Our target was an HMA domain-containing protein from Gammaproteobacteria, possibly just one domain of it. The site spanned a loop rich in glycine and cysteine and a neighbouring acidic helix.

The target sequence: MAKVHLQLSGLTCGGCVNKVTQALMEVEGVESVEVSQTAADIEGSASLEDLIDAVEDAGYEAEKA

The starting antibody Fv: VH: EVQLVESGGGLVQPGGSLRLSCAASGYDLNDYSMHWVRQAPGKGLEWVGYNSLYFDSTNYNEKFKGRFTISSDKSKNTAYLQMNSLRAEDTAVYYCSRLDVNNSFDYWGQGTLVTVSS VL: DIQMTQSPSSLSASVGDRVTITCRASQAISKWLAWYQQKPGKAPKLLIYSASTLQTGVPSRFSGSGSGTDFTLTISSLQPEDFATYYCQEFFRGTATFGQGTKVEIK

Numbering ran sequentially along each chain, with binder residues labelled VH or VL. At the start, VH Ser33, VH Tyr50, VH Ser52, VH Phe55 and VL Phe91 surrounded the target's Thr12, while VL Trp32 lay against target residues Glu56 through Gly59. Each variant was made from, and compared with, the best design so far, called the reference. Every gain, loss and tie, like every structure, was computed rather than measured.

## VH Ser52 to Tyr

We began in CDR-H2, where VH Ser52 to Tyr was inferior by the score. The serine had hydrogen-bonded to the backbone of target Thr12, and the variant could not be placed reliably. A bulky ring probably did not fit so close to the loop.

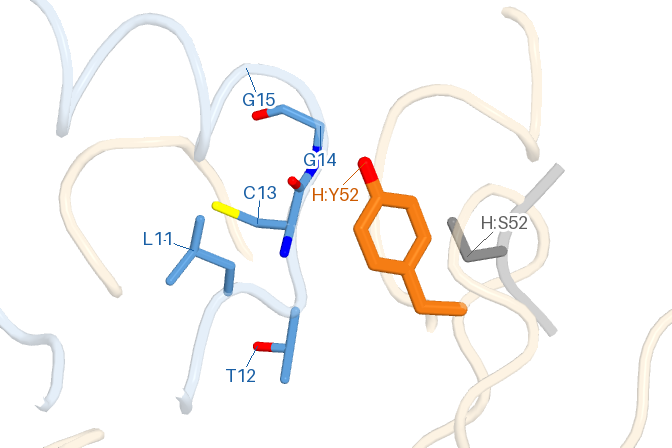
VH Ser52 (gray) to Tyr (orange), with target Leu11, Thr12, Cys13, Gly14 and Gly15 in blue. In every panel, a dashed line is a polar contact in that particular model; the description keeps to bonds found in a majority of the models.

## VL Phe91 to Asp

In CDR-L3, VL Phe91 to Asp gave a predicted loss. The ring had rested on target Gly10 and Thr12, and without it the binding arrangement became uncertain. A short, charged side chain presumably could not replace that packing surface.

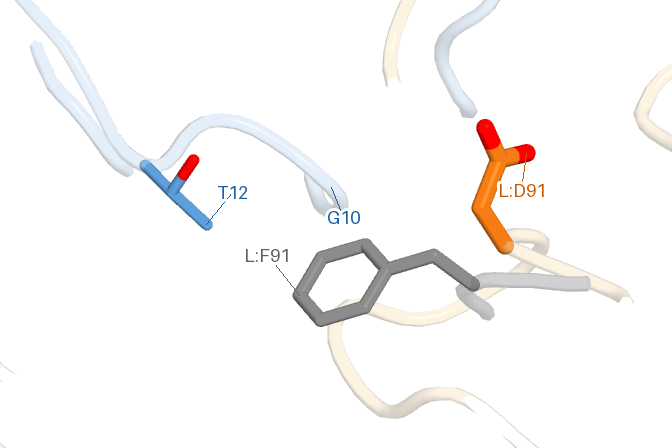
VL Phe91 to Asp, overlaid on the earlier pose, with target Gly10 and Thr12.

## VH Ser52 to Gly

VH Ser52 to Gly was expected to hurt. Glycine lacked the hydroxyl that had bonded to target Thr12's backbone, and no dependable complex emerged. Being small was apparently not enough here.

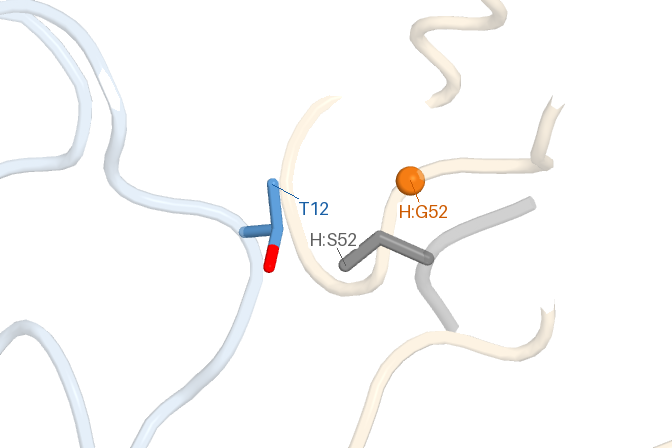
VH Ser52 to Gly, overlaid on the earlier pose, with target Thr12.

## VL Ser30 to Arg

Over in CDR-L1, VL Ser30 to Arg was superior by the score and became the reference. Serine had made no consistent target contact. Arginine formed salt bridges with target Asp53, Glu56 and Asp57 and lay against the latter two, although VL Phe92 lost its packing with target Glu61. The likely lesson was that a long, positive side chain could turn an idle position into a partner for the acidic helix.

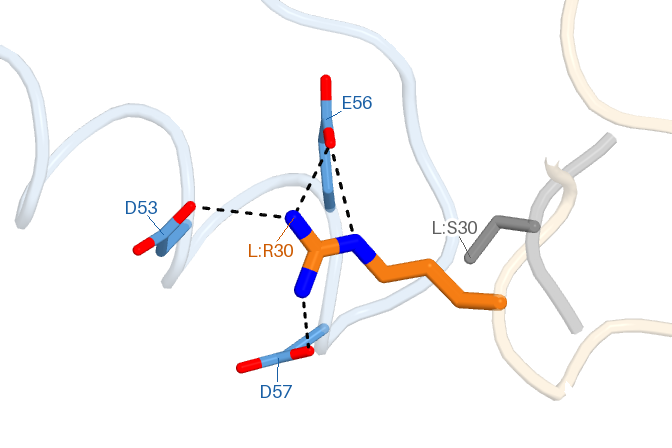
VL Ser30 to Arg, with target Asp53, Glu56 and Asp57.

## VH Phe55 to Leu

VH Phe55 to Leu, in CDR-H2, brought a large predicted loss. Phenylalanine had nestled against target Leu11, Thr12, Cys13, Val17 and Gln37, whereas the leucine variant had no trustworthy placement. Leucine was hydrophobic too, so the ring's breadth and shape seemed to matter.

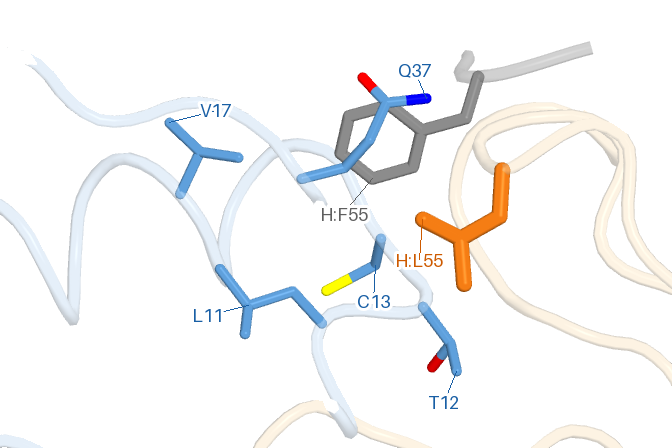
VH Phe55 to Leu, with target Leu11, Thr12, Cys13, Val17 and Gln37.

## VH Ser57 to Asn

Further along CDR-H2, VH Ser57 to Asn was far inferior by the score. In the reference, serine hydrogen-bonded to target Gln37. Asparagine could in principle have done likewise, but the variant's geometry was uncertain, and the contacts did not explain so large a drop.

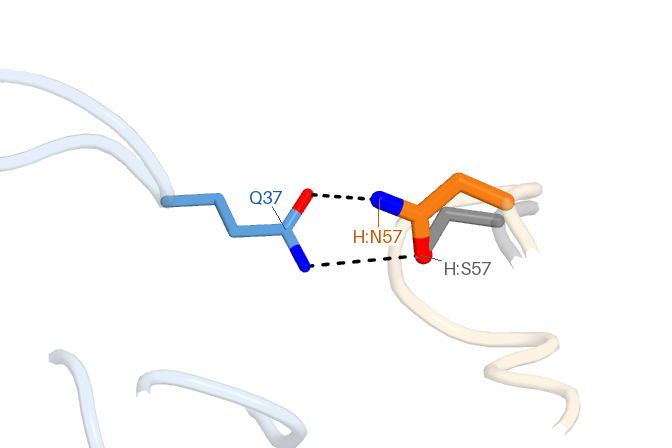
VH Ser57 to Asn, with target Gln37.

## VH Phe55 to Lys

VH Phe55 to Lys was expected to hurt badly. The ring's contacts around target Leu11 and Val17 gave way to an unresolved interface. A flexible, charged chain was probably a poor match for that partly hydrophobic patch.

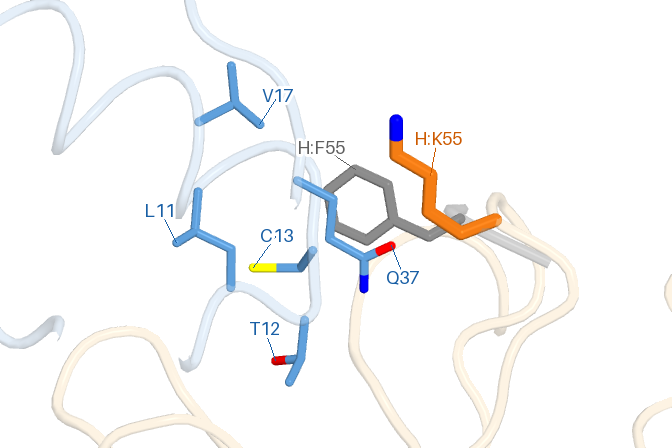
VH Phe55 to Lys, overlaid on the earlier pose, with target Leu11, Thr12, Cys13, Val17 and Gln37.

## VH Phe55 to Trp

What about a larger ring? VH Phe55 to Trp was a predicted loss, though a smaller one than with leucine or lysine. It found no convincing fit on the patch phenylalanine had covered. Aromatic character may have counted for something, while the extra bulk got in the way.

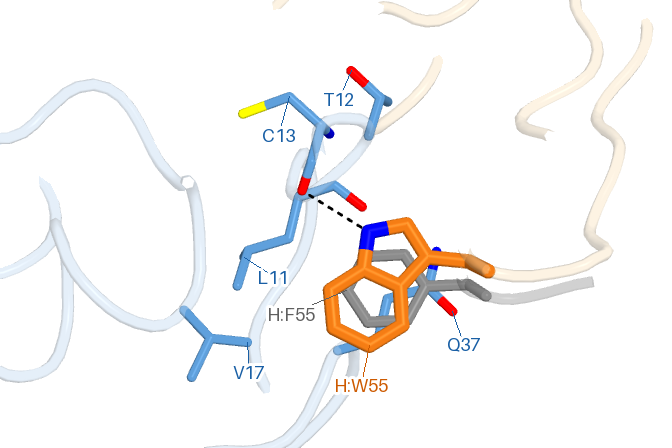
VH Phe55 to Trp, with target Leu11, Thr12, Cys13, Val17 and Gln37.

## VH Phe55 to Asn

With VH Phe55 to Asn, the design was far inferior by the score. Its position on the target was left in doubt. A small polar amide presumably could not cover target Leu11 and Val17 as the ring had.

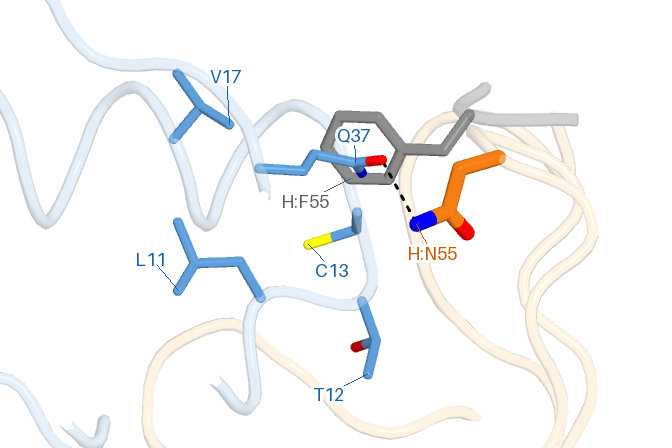
VH Phe55 to Asn, with target Leu11, Thr12, Cys13, Val17 and Gln37.

## VH Asp31 to Met

In CDR-H1, VH Asp31 to Met was about level by the score and was not kept. Both residues only grazed target Cys13, which probably explained the tolerance. Elsewhere, VH Val101 stopped packing against target Gly15, at no evident cost.

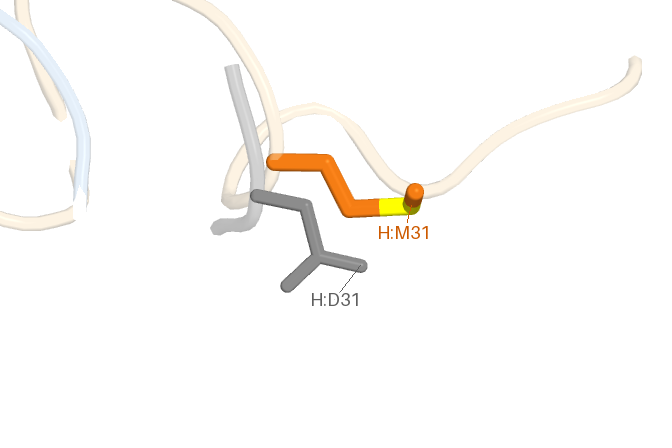
VH Asp31 to Met, with no target residue near enough to be drawn.

## VH Ser57 to Asp

VH Ser57 to Asp was predicted to be roughly neutral, so the reference stood. Aspartate preserved serine's hydrogen bond to target Gln37. Since the similarly sized asparagine had fared much worse, keeping that bond seemed more relevant than size.

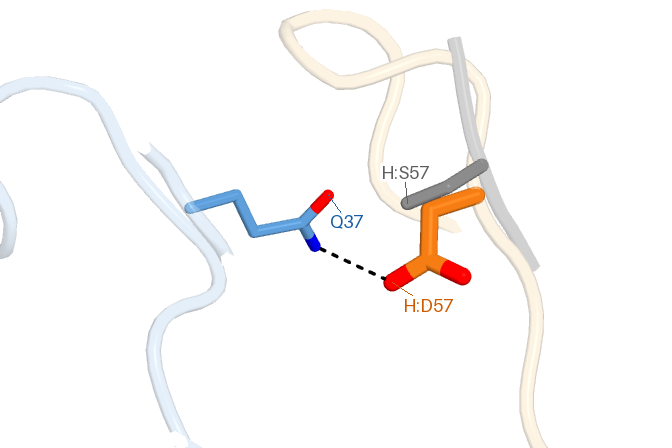
VH Ser57 to Asp, with target Gln37.

## VH Ser52 to Thr

Next came VH Ser52 to Thr, a predicted loss. The hydrogen bond to target Thr12's backbone survived, so that contact alone could not account for the result. Perhaps the added methyl group crowded a tight spot.

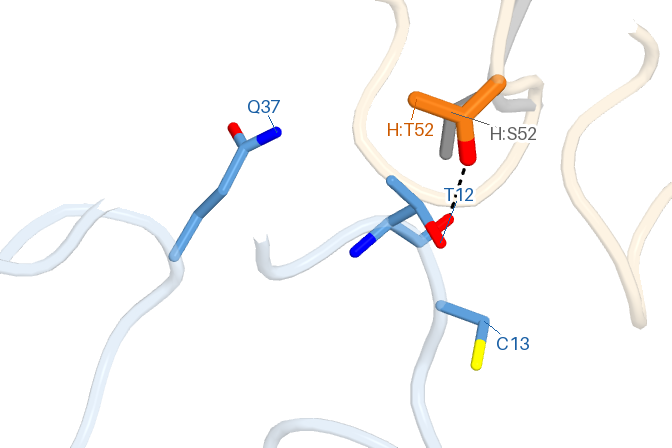
VH Ser52 to Thr, with target Thr12, Cys13 and Gln37.

## VL Arg30 to Tyr

VL Arg30 to Tyr was inferior by the score. Tyrosine hydrogen-bonded to target Glu56 and leaned on it, but the salt bridges to Asp53, Glu56 and Asp57 were gone. A neutral ring apparently offered this acidic surface less than a positive charge did.

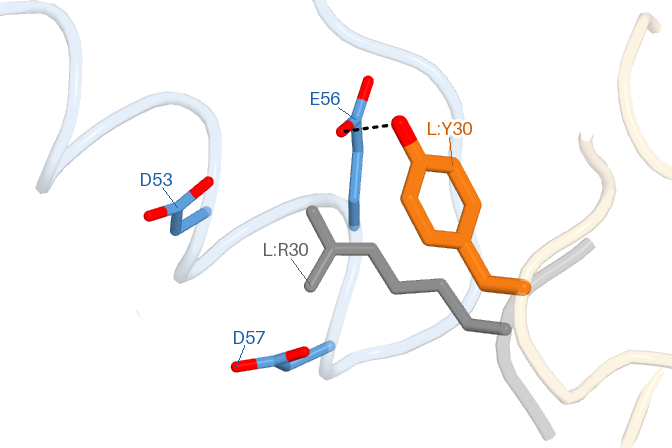
VL Arg30 to Tyr, with target Asp53, Glu56 and Asp57.

## VL Arg93 to Gly

Back in CDR-L3, VL Arg93 to Gly was expected to help, and it joined VL Arg30 in the reference. Arginine had packed against target Glu61 and formed a salt bridge with it, whereas glycine merely brushed Ser9, Gly10 and Glu61. Next door, however, VL Phe92 regained its contact with target Glu61. Less bulk or a freer backbone may have let the loop settle, outweighing the lost salt bridge.

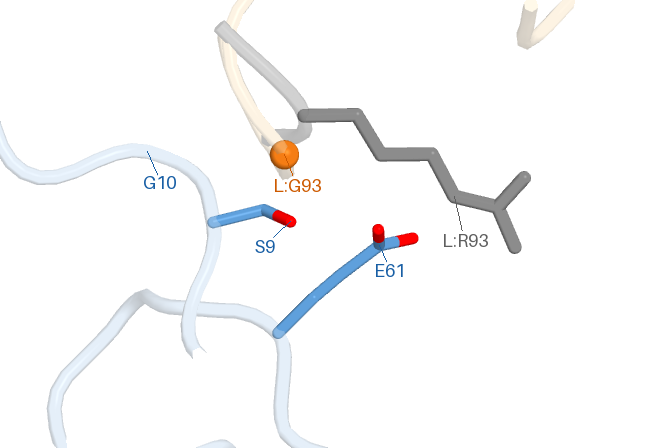
VL Arg93 to Gly, with target Ser9, Gly10 and Glu61.

## VH Phe55 to His

For VH Phe55 to His, the predicted loss was large. No reliable arrangement replaced phenylalanine's packing on the target loop, Val17 and Gln37. Although aromatic, histidine was probably too small and polar for the job.

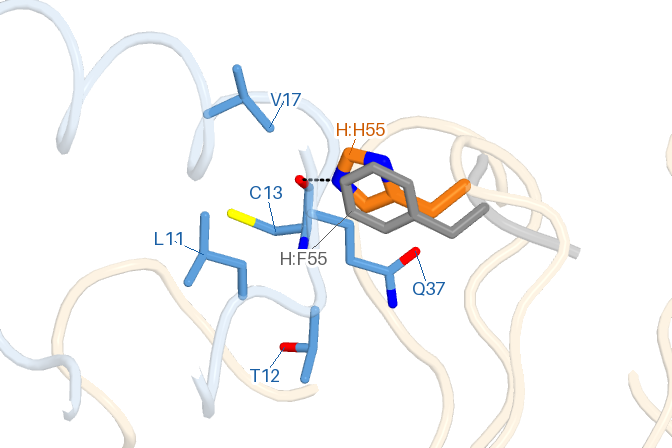
VH Phe55 to His, with target Leu11, Thr12, Cys13, Val17 and Gln37.

## VL Phe92 to Glu

VL Phe92 to Glu, in CDR-L3, was expected to hurt severely. The ring had lain across target Glu56, Gly59, Tyr60 and Glu61, and the new complex could not be modelled with confidence. Glutamate likely both sacrificed that packing and repelled the target's own glutamates.

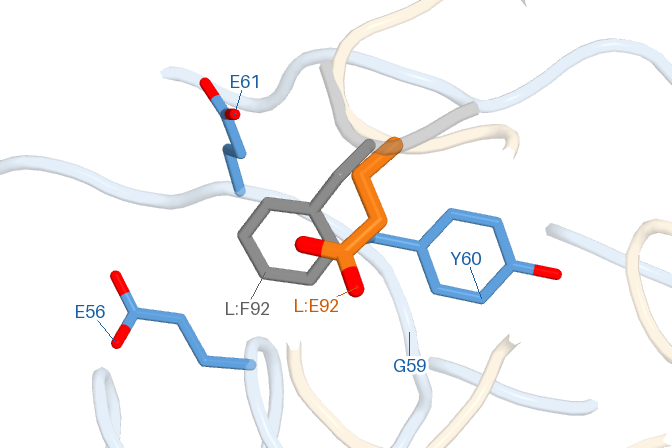
VL Phe92 to Glu, with target Glu56, Gly59, Tyr60 and Glu61.

## VL Arg30 to Tyr, with VL Gly93

VL Arg30 to Tyr, now on the reference carrying VL Gly93, gave a predicted loss. Tyrosine hydrogen-bonded to target Glu56 and packed against Glu56 and Asp57, while VL Trp32 shifted its hydrogen bond from the backbone of Glu56 to that of Asp57. None of this seemed to repay the missing salt bridges.

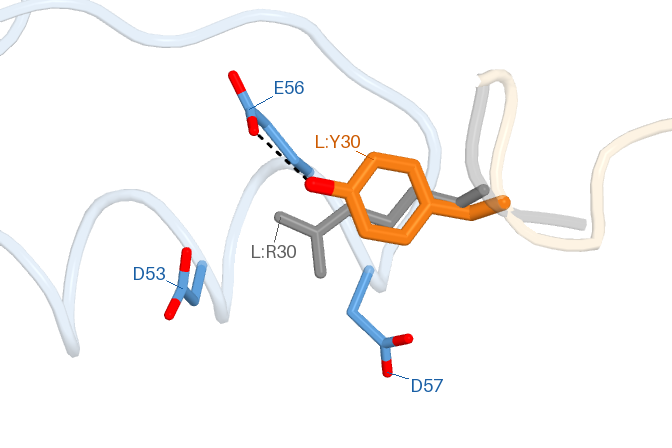
VL Arg30 to Tyr, with target Asp53, Glu56 and Asp57.

## VH Val101 to Asp

In CDR-H3, VH Val101 to Asp was superior by the score and was carried forward. Both residues hydrogen-bonded through their own backbone to target Lys19. Elsewhere, VH Asp31 gained a backbone-to-backbone hydrogen bond with target Gly14, VH Ser52 packed against Thr12, and VL Arg30 against Asp53, while VH Phe55 lost its packing with Cys13. The benefit may have come from this resettling. A negative charge near Lys19 might also have contributed, but no salt bridge appeared.

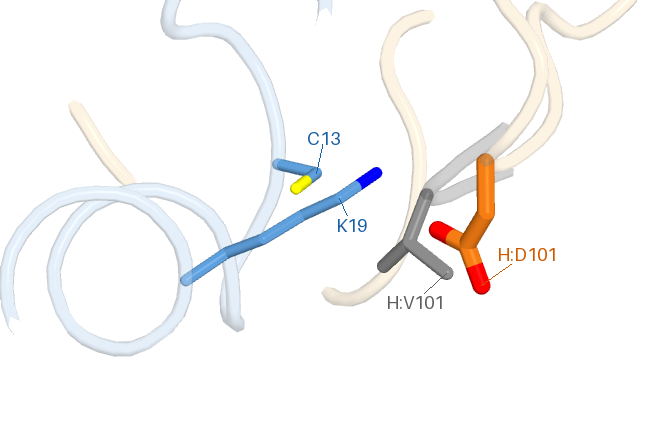
VH Val101 to Asp, with target Cys13 and Lys19.

## What the predictions favored

That last variant was the best overall. It combined VL Ser30 to Arg, VL Arg93 to Gly and VH Val101 to Asp, was far superior to the start by the score, and had a confidently predicted interface.

The final design: VH: EVQLVESGGGLVQPGGSLRLSCAASGYDLNDYSMHWVRQAPGKGLEWVGYNSLYFDSTNYNEKFKGRFTISSDKSKNTAYLQMNSLRAEDTAVYYCSRLDDNNSFDYWGQGTLVTVSS VL: DIQMTQSPSSLSASVGDRVTITCRASQAIRKWLAWYQQKPGKAPKLLIYSASTLQTGVPSRFSGSGSGTDFTLTISSLQPEDFATYYCQEFFGGTATFGQGTKVEIK

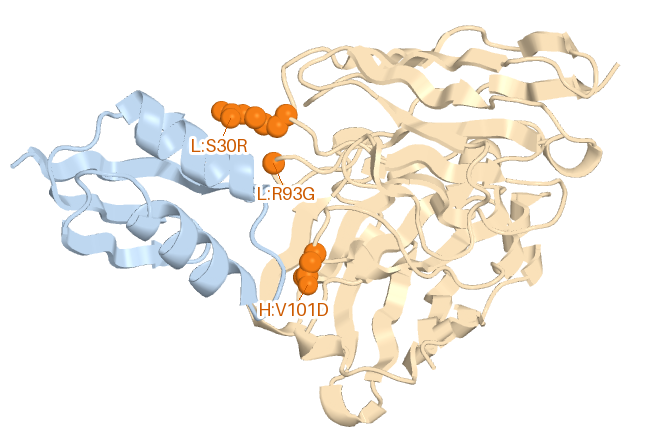
The whole final complex, with the target pale blue, the binder pale orange and the substituted side chains as orange spheres.

So what did this target want? At its Thr12 loop, the predictions favored a close fit: phenylalanine at VH 55, serine's small hydroxyl at VH 52, and ring packing from VL Phe91. At VH 57, they accepted serine or aspartate, each bonded to target Gln37. Along the acidic helix and the adjoining stretch, they favored a long, positive side chain at VL 30 and an aromatic face at VL 92. They also preferred glycine to arginine at VL 93 and aspartate to valine at VH 101, possibly through effects on other contacts. VH Ser33, VH Tyr50, VH Tyr54, VH Asn103 and VL Trp32 also lined the interface, but were never varied.

The substitutions to avoid, by these predictions, were those that resized VH Ser52, replaced VH Phe55 even with another ring, put asparagine at VH 57, removed the positive charge at VL 30, or exchanged either CDR-L3 phenylalanine for an acid.